# Fitting an antibody to the tryptophan loop of acylphosphatase

A tryptophan lies in a loop of the target, an acylphosphatase from Alphaproteobacteria, just ahead of a helix bearing an arginine and a lysine. Both chains of an antibody Fv meet at its indole ring, which offers a broad nonpolar face and an NH that can donate a hydrogen bond. All structures and changes in binding described here are computed, not measured.

Target sequence: MKSVHVIISGRVQGVWFRAWTQKKAMALGLTGWVKNRPDGKVEALFSGPTDQVETMLKNCQKGPPLARVDSIEQSPADAPESSEFSLLRPD

Starting antibody: VH: QVELVQSGAEVKKPGESLKISCKGSGYTFTDYFIGWVRQAPGKGLEWMGEIFPETGFIEYSPSFQGQVTISADKSISTAYLQWSSLKASDTAMYYCARISFETGGYDYWGQGTLVTVSS VL: DIALTQPASVSGSPGQSITISCTGTSSDGGTIIEVSWYQQHPGKAPKLMIYEASKRPSGVSNRFSGSKSGNTASLTISGLQAEDEADYYCSSTPDLSDVTVFGGGTKLTVL

Folding the sequences together gives this model.
Amino acid sequence: MKSVHVIISGRVQGVWFRAWTQKKAMALGLTGWVKNRPDGKVEALFSGPTDQVETMLKNCQKGPPLARVDSIEQSPADAPESSEFSLLRPD
Amino acid sequence: QVELVQSGAEVKKPGESLKISCKGSGYTFTDYFIGWVRQAPGKGLEWMGEIFPETGFIEYSPSFQGQVTISADKSISTAYLQWSSLKASDTAMYYCARISFETGGYDYWGQGTLVTVSS
Amino acid sequence: DIALTQPASVSGSPGQSITISCTGTSSDGGTIIEVSWYQQHPGKAPKLMIYEASKRPSGVSNRFSGSKSGNTASLTISGLQAEDEADYYCSSTPDLSDVTVFGGGTKLTVL
């Protein structure tokens, strides 16, 4: 089990990144969340089996077809309280 | 054959509720967003909002937030647009259309549902 | 929030080429990212003509082409035909949210 917080930079807003992320994470059985940031970045928390979290991180290197992902910053995180994968409002 | 079939035309009075439907067939319904677009008589297209039925994600245009409810029932491949209290200004043609992460455009549209709200 | 400005009307003769512009403006400094173009004949639903600024769906004539430079997208129709007479709308999604915006529409008249 692994929980990772990520900040995704690039052309990542206005390309359905959040909805794409939720779909991919749910297909991998992950919990967590994703949101757009006011600074133009996407922020997410992925939690679940280590292999599936690593697969999700690989998927995010490409993102949805219309995105350009320039970098992903990772840090360790606590597991989310919810068993869902949620889309959150920007802060 | 991809098809979006909308419910029939409606004639309503101000203050009445209404729920119109959009049923998709010929494709995997849960792979696509369903968007709702309004066109008042003689006017242009206005995006109202969208739903991604697989996850239940909904986004509204700021102009329509709180004015309508978008929903879906993925078990019957149907999306809905709903008013709790119609106004005369809601008189318009309402289209549903599908879009995916891969197309970047609304590639199939329903035939439209004409809603007329008058005393 | 972004607005998309199109000319109200354009006209051309059969066989000519015409171009319809779509310019995004935003108080937040946002840019147009996804651009699509729709054709609408009277009494009919819109039809997708161009997506991703320049790509054509299957079944759309290669007389229709699209481009984007900065915050301006263009739809070009070559070899103009009578059936091209319709309303044309551009559409884009702003960069902060996934909210879609349509332009005001352009009436194309074929003389």

Antibody residues are labelled VH or VL and numbered sequentially along each chain. Residues without a chain label, including that tryptophan, Trp16, belong to the target. Each mutant is built from and compared with the reference, the best design so far, which at first is the starting antibody.

## The light chain against the target's loops

After VL D98S, the antibody is predicted to show a large loss in affinity. In CDR-L3, VL Asp98 rests against Trp16, hydrogen-bonds to its backbone and forms a salt bridge with Arg18. Serine is shorter and uncharged, so it probably cannot fill these roles, although the mutant cannot be placed reliably enough to inspect its contacts.

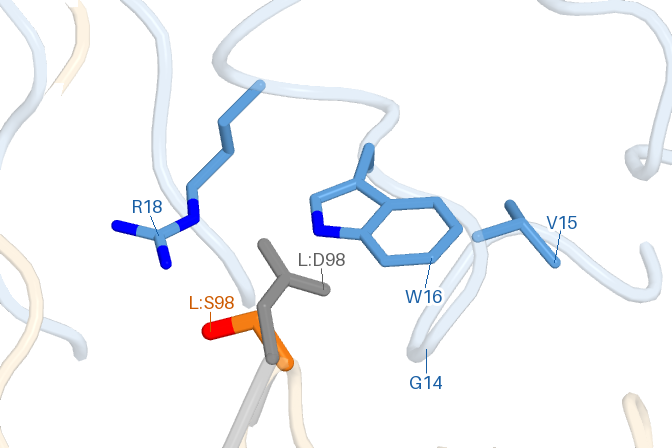
VL D98S is overlaid on the reference pose, with the old side chain gray, the new one orange and target residues Gly14, Val15, Trp16 and Arg18 blue. Only one of the repeated predictions is pictured each time, with dashes for its possible hydrogen bonds; the discussion ignores those that don't recur across predictions.

It would seem that VL E34V leaves predicted affinity higher. Both glutamate and valine at this CDR-L1 position lie against Leu66, and a small hydrocarbon plausibly suits that leucine better than a carboxylate does. A salt bridge also appears between VH Glu54 and Lys23. This mutant becomes the reference.

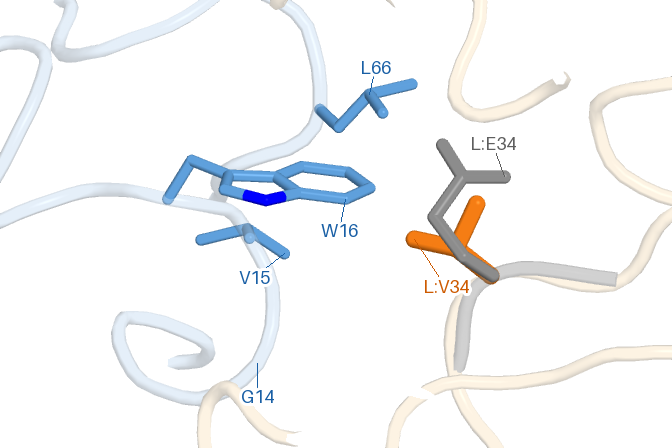
VL E34V is shown with Gly14, Val15, Trp16 and Leu66.

The VL P94T mutant is expected to bind more tightly than the reference, and takes its place. Proline only grazes Gly14, and threonine grazes Gln13 as well, which hardly explains the gain. Removing proline's ring may let CDR-L3 settle differently: VL Asp98 gains a hydrogen bond to Asn36, and nearby VL Ile33 reaches Gly14. The VH Glu54 salt bridge disappears.

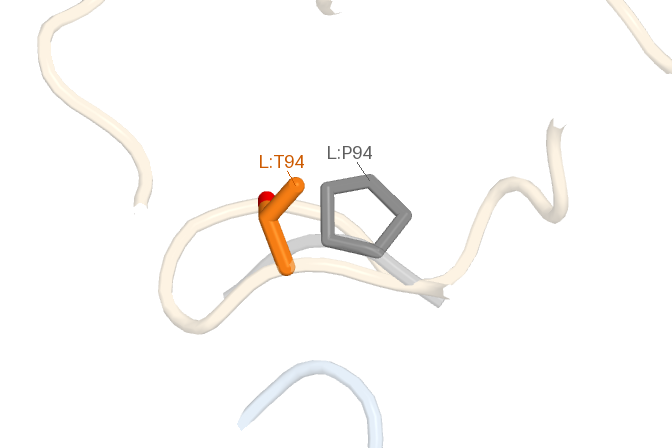
VL P94T is shown with no target residue near enough to draw.

With VL T93L, the antibody is predicted to bind less strongly. In the reference, VL Thr93 touches Gly14 and Trp16 and hydrogen-bonds to the Gly14 backbone. Leucine keeps the packing but has no hydroxyl for that bond, a likely cost. Among other shifts, VL Leu96 and VL Ser97 gain backbone hydrogen bonds, while VH Glu59 loses its salt bridge to Arg18.

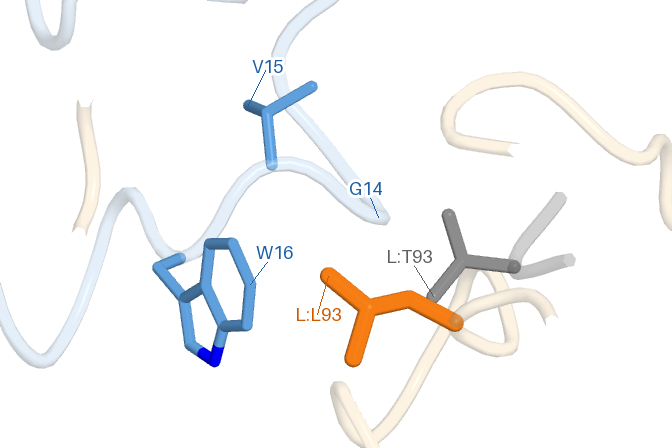
VL T93L is shown beside Gly14, Val15 and Trp16.

## Around Trp16 and the adjoining helix

After VH F33L+T55V, the antibody shows a computed gain in affinity, and both replacements enter the reference. VH Leu33 stays against Trp16 but gives up the phenylalanine's contact with Ala19. VH Val55 loses the threonine's hydrogen bond to Gln22 while still lying across Gln22, Lys23 and Met26. Their long side chains may favor a nonpolar partner, but neither replacement can be credited alone.

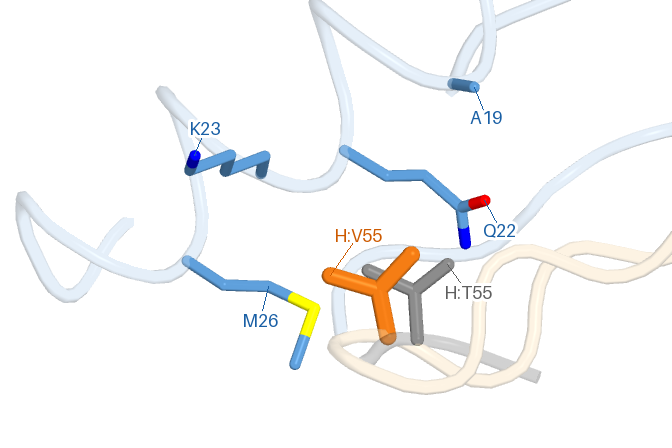
VH T55V is shown with Ala19, Gln22, Lys23 and Met26.

VH G104N appears to leave modelled affinity lower. The CDR-H3 glycine only brushes Trp16 and Leu66, whereas asparagine presses against Leu66. The added contact brings no net benefit, perhaps because the loop needs glycine's small size or backbone freedom.

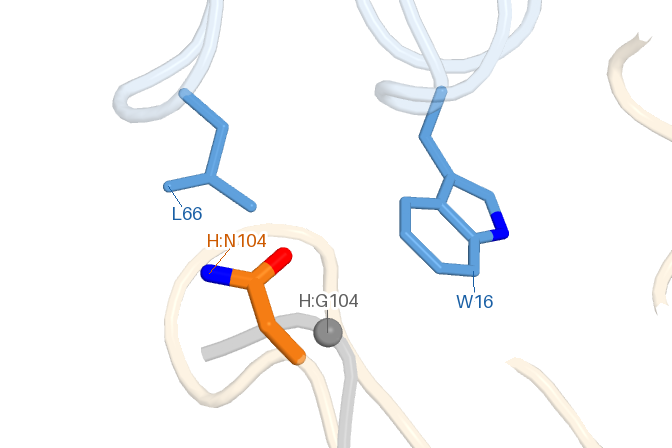
VH G104N is shown near Trp16 and Leu66.

The VH E50V mutant is predicted to bind about as well as the reference, which stays unchanged. Glutamate hydrogen-bonds to Trp16, and valine substitutes nonpolar contact. Around the same tryptophan, VH Phe57 gains contact while VH Ile99 and VL Val34 lose it, so the exchanges may roughly cancel.

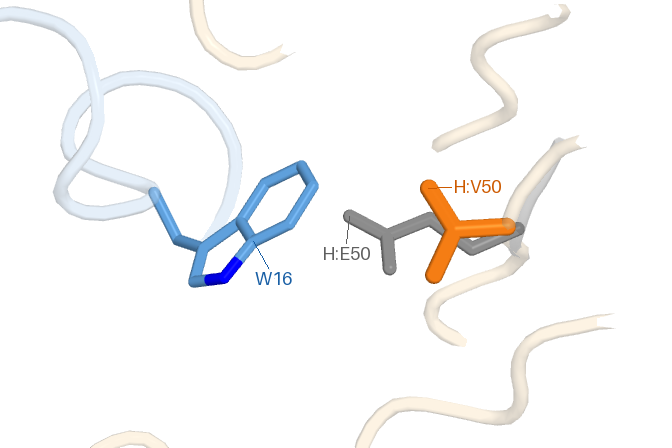
VH E50V is shown beside Trp16.

Given VH G104L, the antibody is expected to bind less strongly. Leucine reaches Val15, Trp16 and Leu66, far exceeding glycine's light touch, but the surroundings of Trp16 rearrange and its hydrogen bond to VH Glu50 is lost. Since a polar and a nonpolar replacement both fall short, space or backbone shape probably matters more here than polarity.

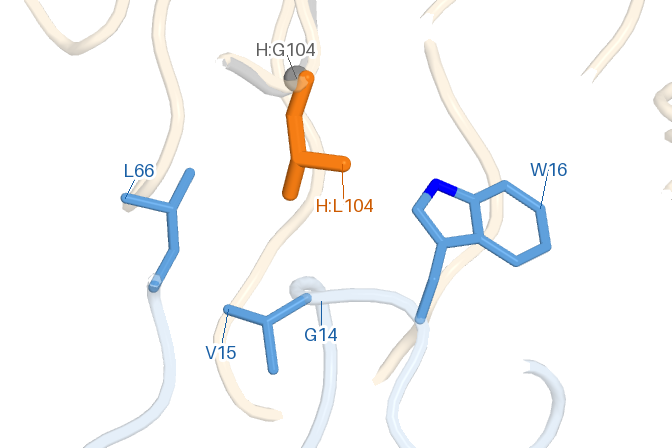
VH G104L is shown with Gly14, Val15, Trp16 and Leu66.

After VH L33Q + VL S97T, predicted affinity falls sharply. In the reference, VH Leu33 lies against Trp16, while VL Ser97 only skims Gln13 and Gly14. The mutant yields no dependable structure of the complex. A polar amide beside the indole is a reasonable suspect, but its effect cannot be separated from that of the threonine.

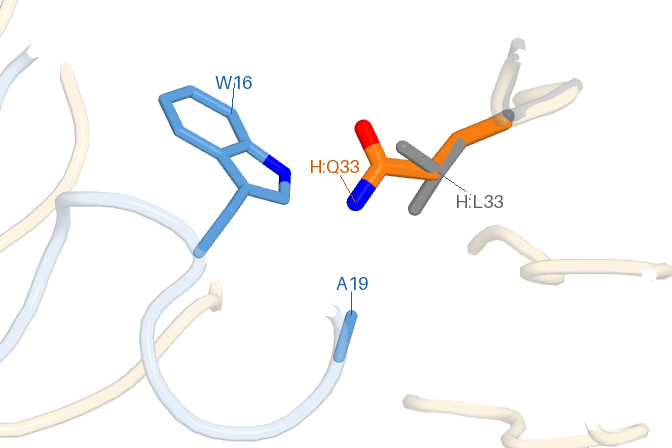
VH L33Q is overlaid on the reference pose near Trp16 and Ala19.

## CDR-H2 along the helix

It would seem that VH I58D+E59Y leaves computed affinity lower. VH Ile58 makes a backbone hydrogen bond to Arg89, and VH Glu59 forms salt bridges with Arg18 and Arg89. In the mutant, aspartate holds no steady contact and tyrosine merely brushes Trp16. Moving the negative charge one position along apparently fails to serve these arginines, though either replacement could contribute.

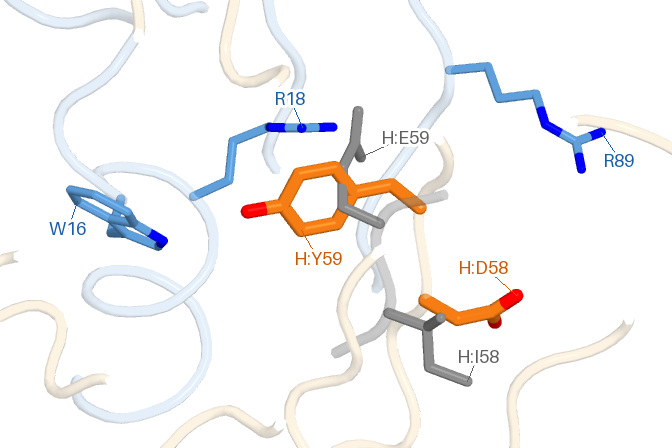
VH I58D+E59Y is shown with Trp16, Arg18 and Arg89.

The VH F52T mutant is predicted to hold the target less tightly than the reference. Phenylalanine spans Ala19 and Lys23, while threonine scarcely reaches Ala19, Gln22 and Leu87. VH Val55 and VH Phe57 also lose helix contacts. New packing by VH Leu33 and VH Glu54 seems insufficient to make up for the broad ring.

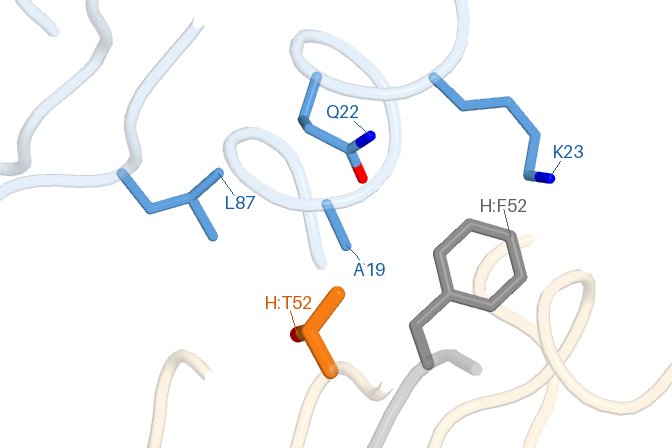
VH F52T is shown with Ala19, Gln22, Lys23 and Leu87.

## Where CDR-H3 meets the light chain

After VH I99S, modelled affinity is roughly level with the reference, and the replacement is not kept. Isoleucine touches Trp16, whereas serine has no lasting target contact. VL Thr93 gains contact with Trp16 and may compensate, or the isoleucine may simply contribute little. A visible contact need not be an essential one.

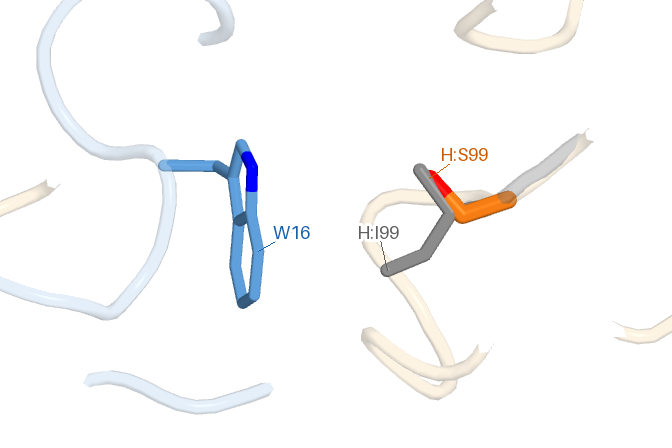
VH I99S is shown near Trp16.

VL V34I appears to leave predicted affinity about where it was, so valine stays. In the current reference, valine touches Trp16 and Leu66, and isoleucine adds Val15. A branched nonpolar side chain seems sufficient here, with no clear reward for the extra carbon.

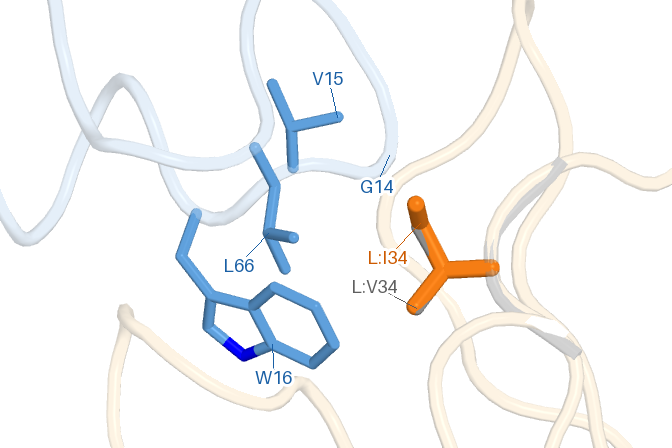
VL V34I is shown with Gly14, Val15, Trp16 and Leu66.

The VH F101V + VL E52L mutant is expected to bind more weakly than the reference. VH Phe101 covers Trp16, Ala19 and Trp20, but valine retains only Trp16. At VL position 52, leucine meets Leu66 as glutamate does. The lost aromatic coverage is the likelier cause, although the paired replacements leave this unproven.

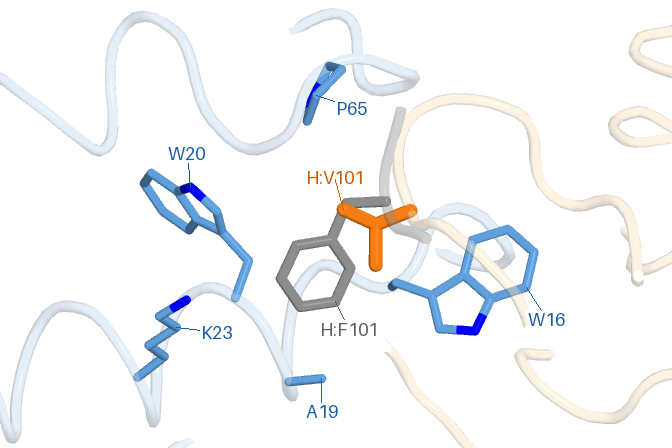
VH F101V is shown with Trp16, Ala19, Trp20, Lys23 and Pro65.

## The patch formed by Arg18, Ala19 and Leu87

If the antibody carries VH L33I+F57W, it is predicted to bind less strongly. VH Ile33 keeps the leucine's contact with Trp16. VH Phe57 sits against Arg18, Ala19 and Leu87, and the larger tryptophan trades Arg18 for Trp16. VL Asp98 also stops packing against Arg18. A poorer fit around that arginine may be responsible, as may the altered branching at VH position 33.

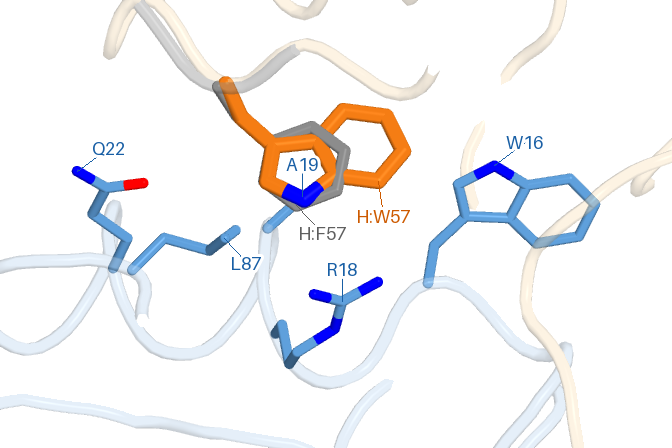
VH F57W is shown with Trp16, Arg18, Ala19, Gln22 and Leu87.

After VH F57L, the antibody shows a computed loss in affinity. Leucine touches Arg18, Ala19 and Leu87 just as phenylalanine does, so the contacts alone do not explain the result. A flat aromatic ring may fit more closely or interact better with the arginine's positive charge.

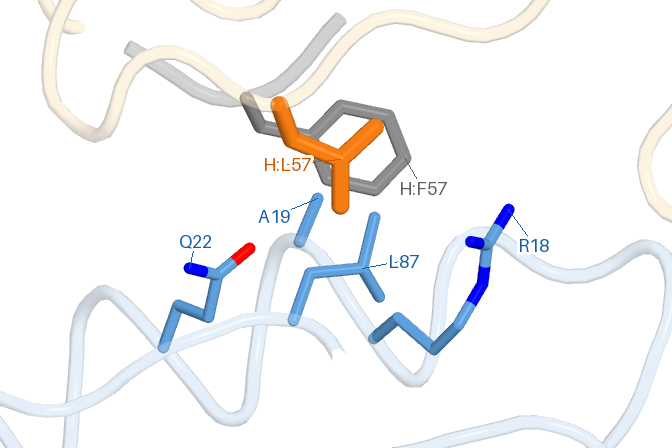
VH F57L is shown beside Arg18, Ala19, Gln22 and Leu87.

It would seem that VH F57V leaves predicted affinity lower. Valine retains Ala19 and Leu87 but no longer reaches Arg18, which also loses its packing with VL Asp98. Together with the leucine mutant, this suggests that nonpolar character alone cannot stand in for the phenyl ring.

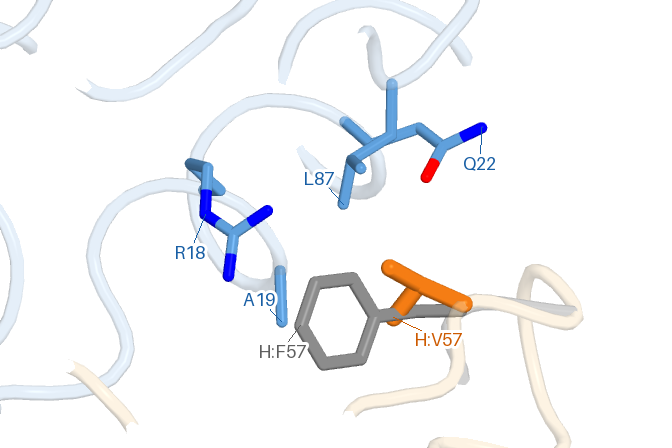
VH F57V is shown with Arg18, Ala19, Gln22 and Leu87.

## The interface as a whole

The best design of the series combines VH F33L+T55V with VL E34V+P94T. It is predicted to bind far more strongly than the starting antibody, and its interface is modelled with confidence.

Final antibody: VH: QVELVQSGAEVKKPGESLKISCKGSGYTFTDYLIGWVRQAPGKGLEWMGEIFPEVGFIEYSPSFQGQVTISADKSISTAYLQWSSLKASDTAMYYCARISFETGGYDYWGQGTLVTVSS VL: DIALTQPASVSGSPGQSITISCTGTSSDGGTIIVVSWYQQHPGKAPKLMIYEASKRPSGVSNRFSGSKSGNTASLTISGLQAEDEADYYCSSTTDLSDVTVFGGGTKLTVL

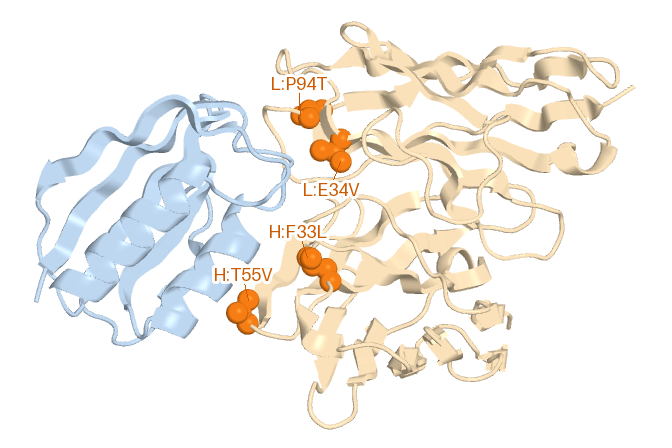
The final complex is shown with the target pale blue, the antibody pale orange and the side chains that differ from the start as orange spheres.

The predictions favor a largely nonpolar surround for Trp16 and Leu66, with valine or isoleucine at VL 34 and glycine at VH 104. Along the helix they favor phenylalanine at VH 52 and VH 57, and probably at VH 101. Leucine at VH 33 and valine at VH 55 are supported as a pair, while VH 50 tolerates valine and VH 99 tolerates serine.

The favored polar anchors are VL Asp98 for Arg18, Asn36 and the loop backbone, VL Thr93 for the Gly14 backbone, and probably VH Glu59 for Arg18 and Arg89. Threonine is preferred to proline at VL 94 despite little direct contact. The predictions argue against removing the acids that face the arginines, shrinking the rings on the helix, adding bulk at VH 104 or, less certainly, placing a polar side chain at VH 33.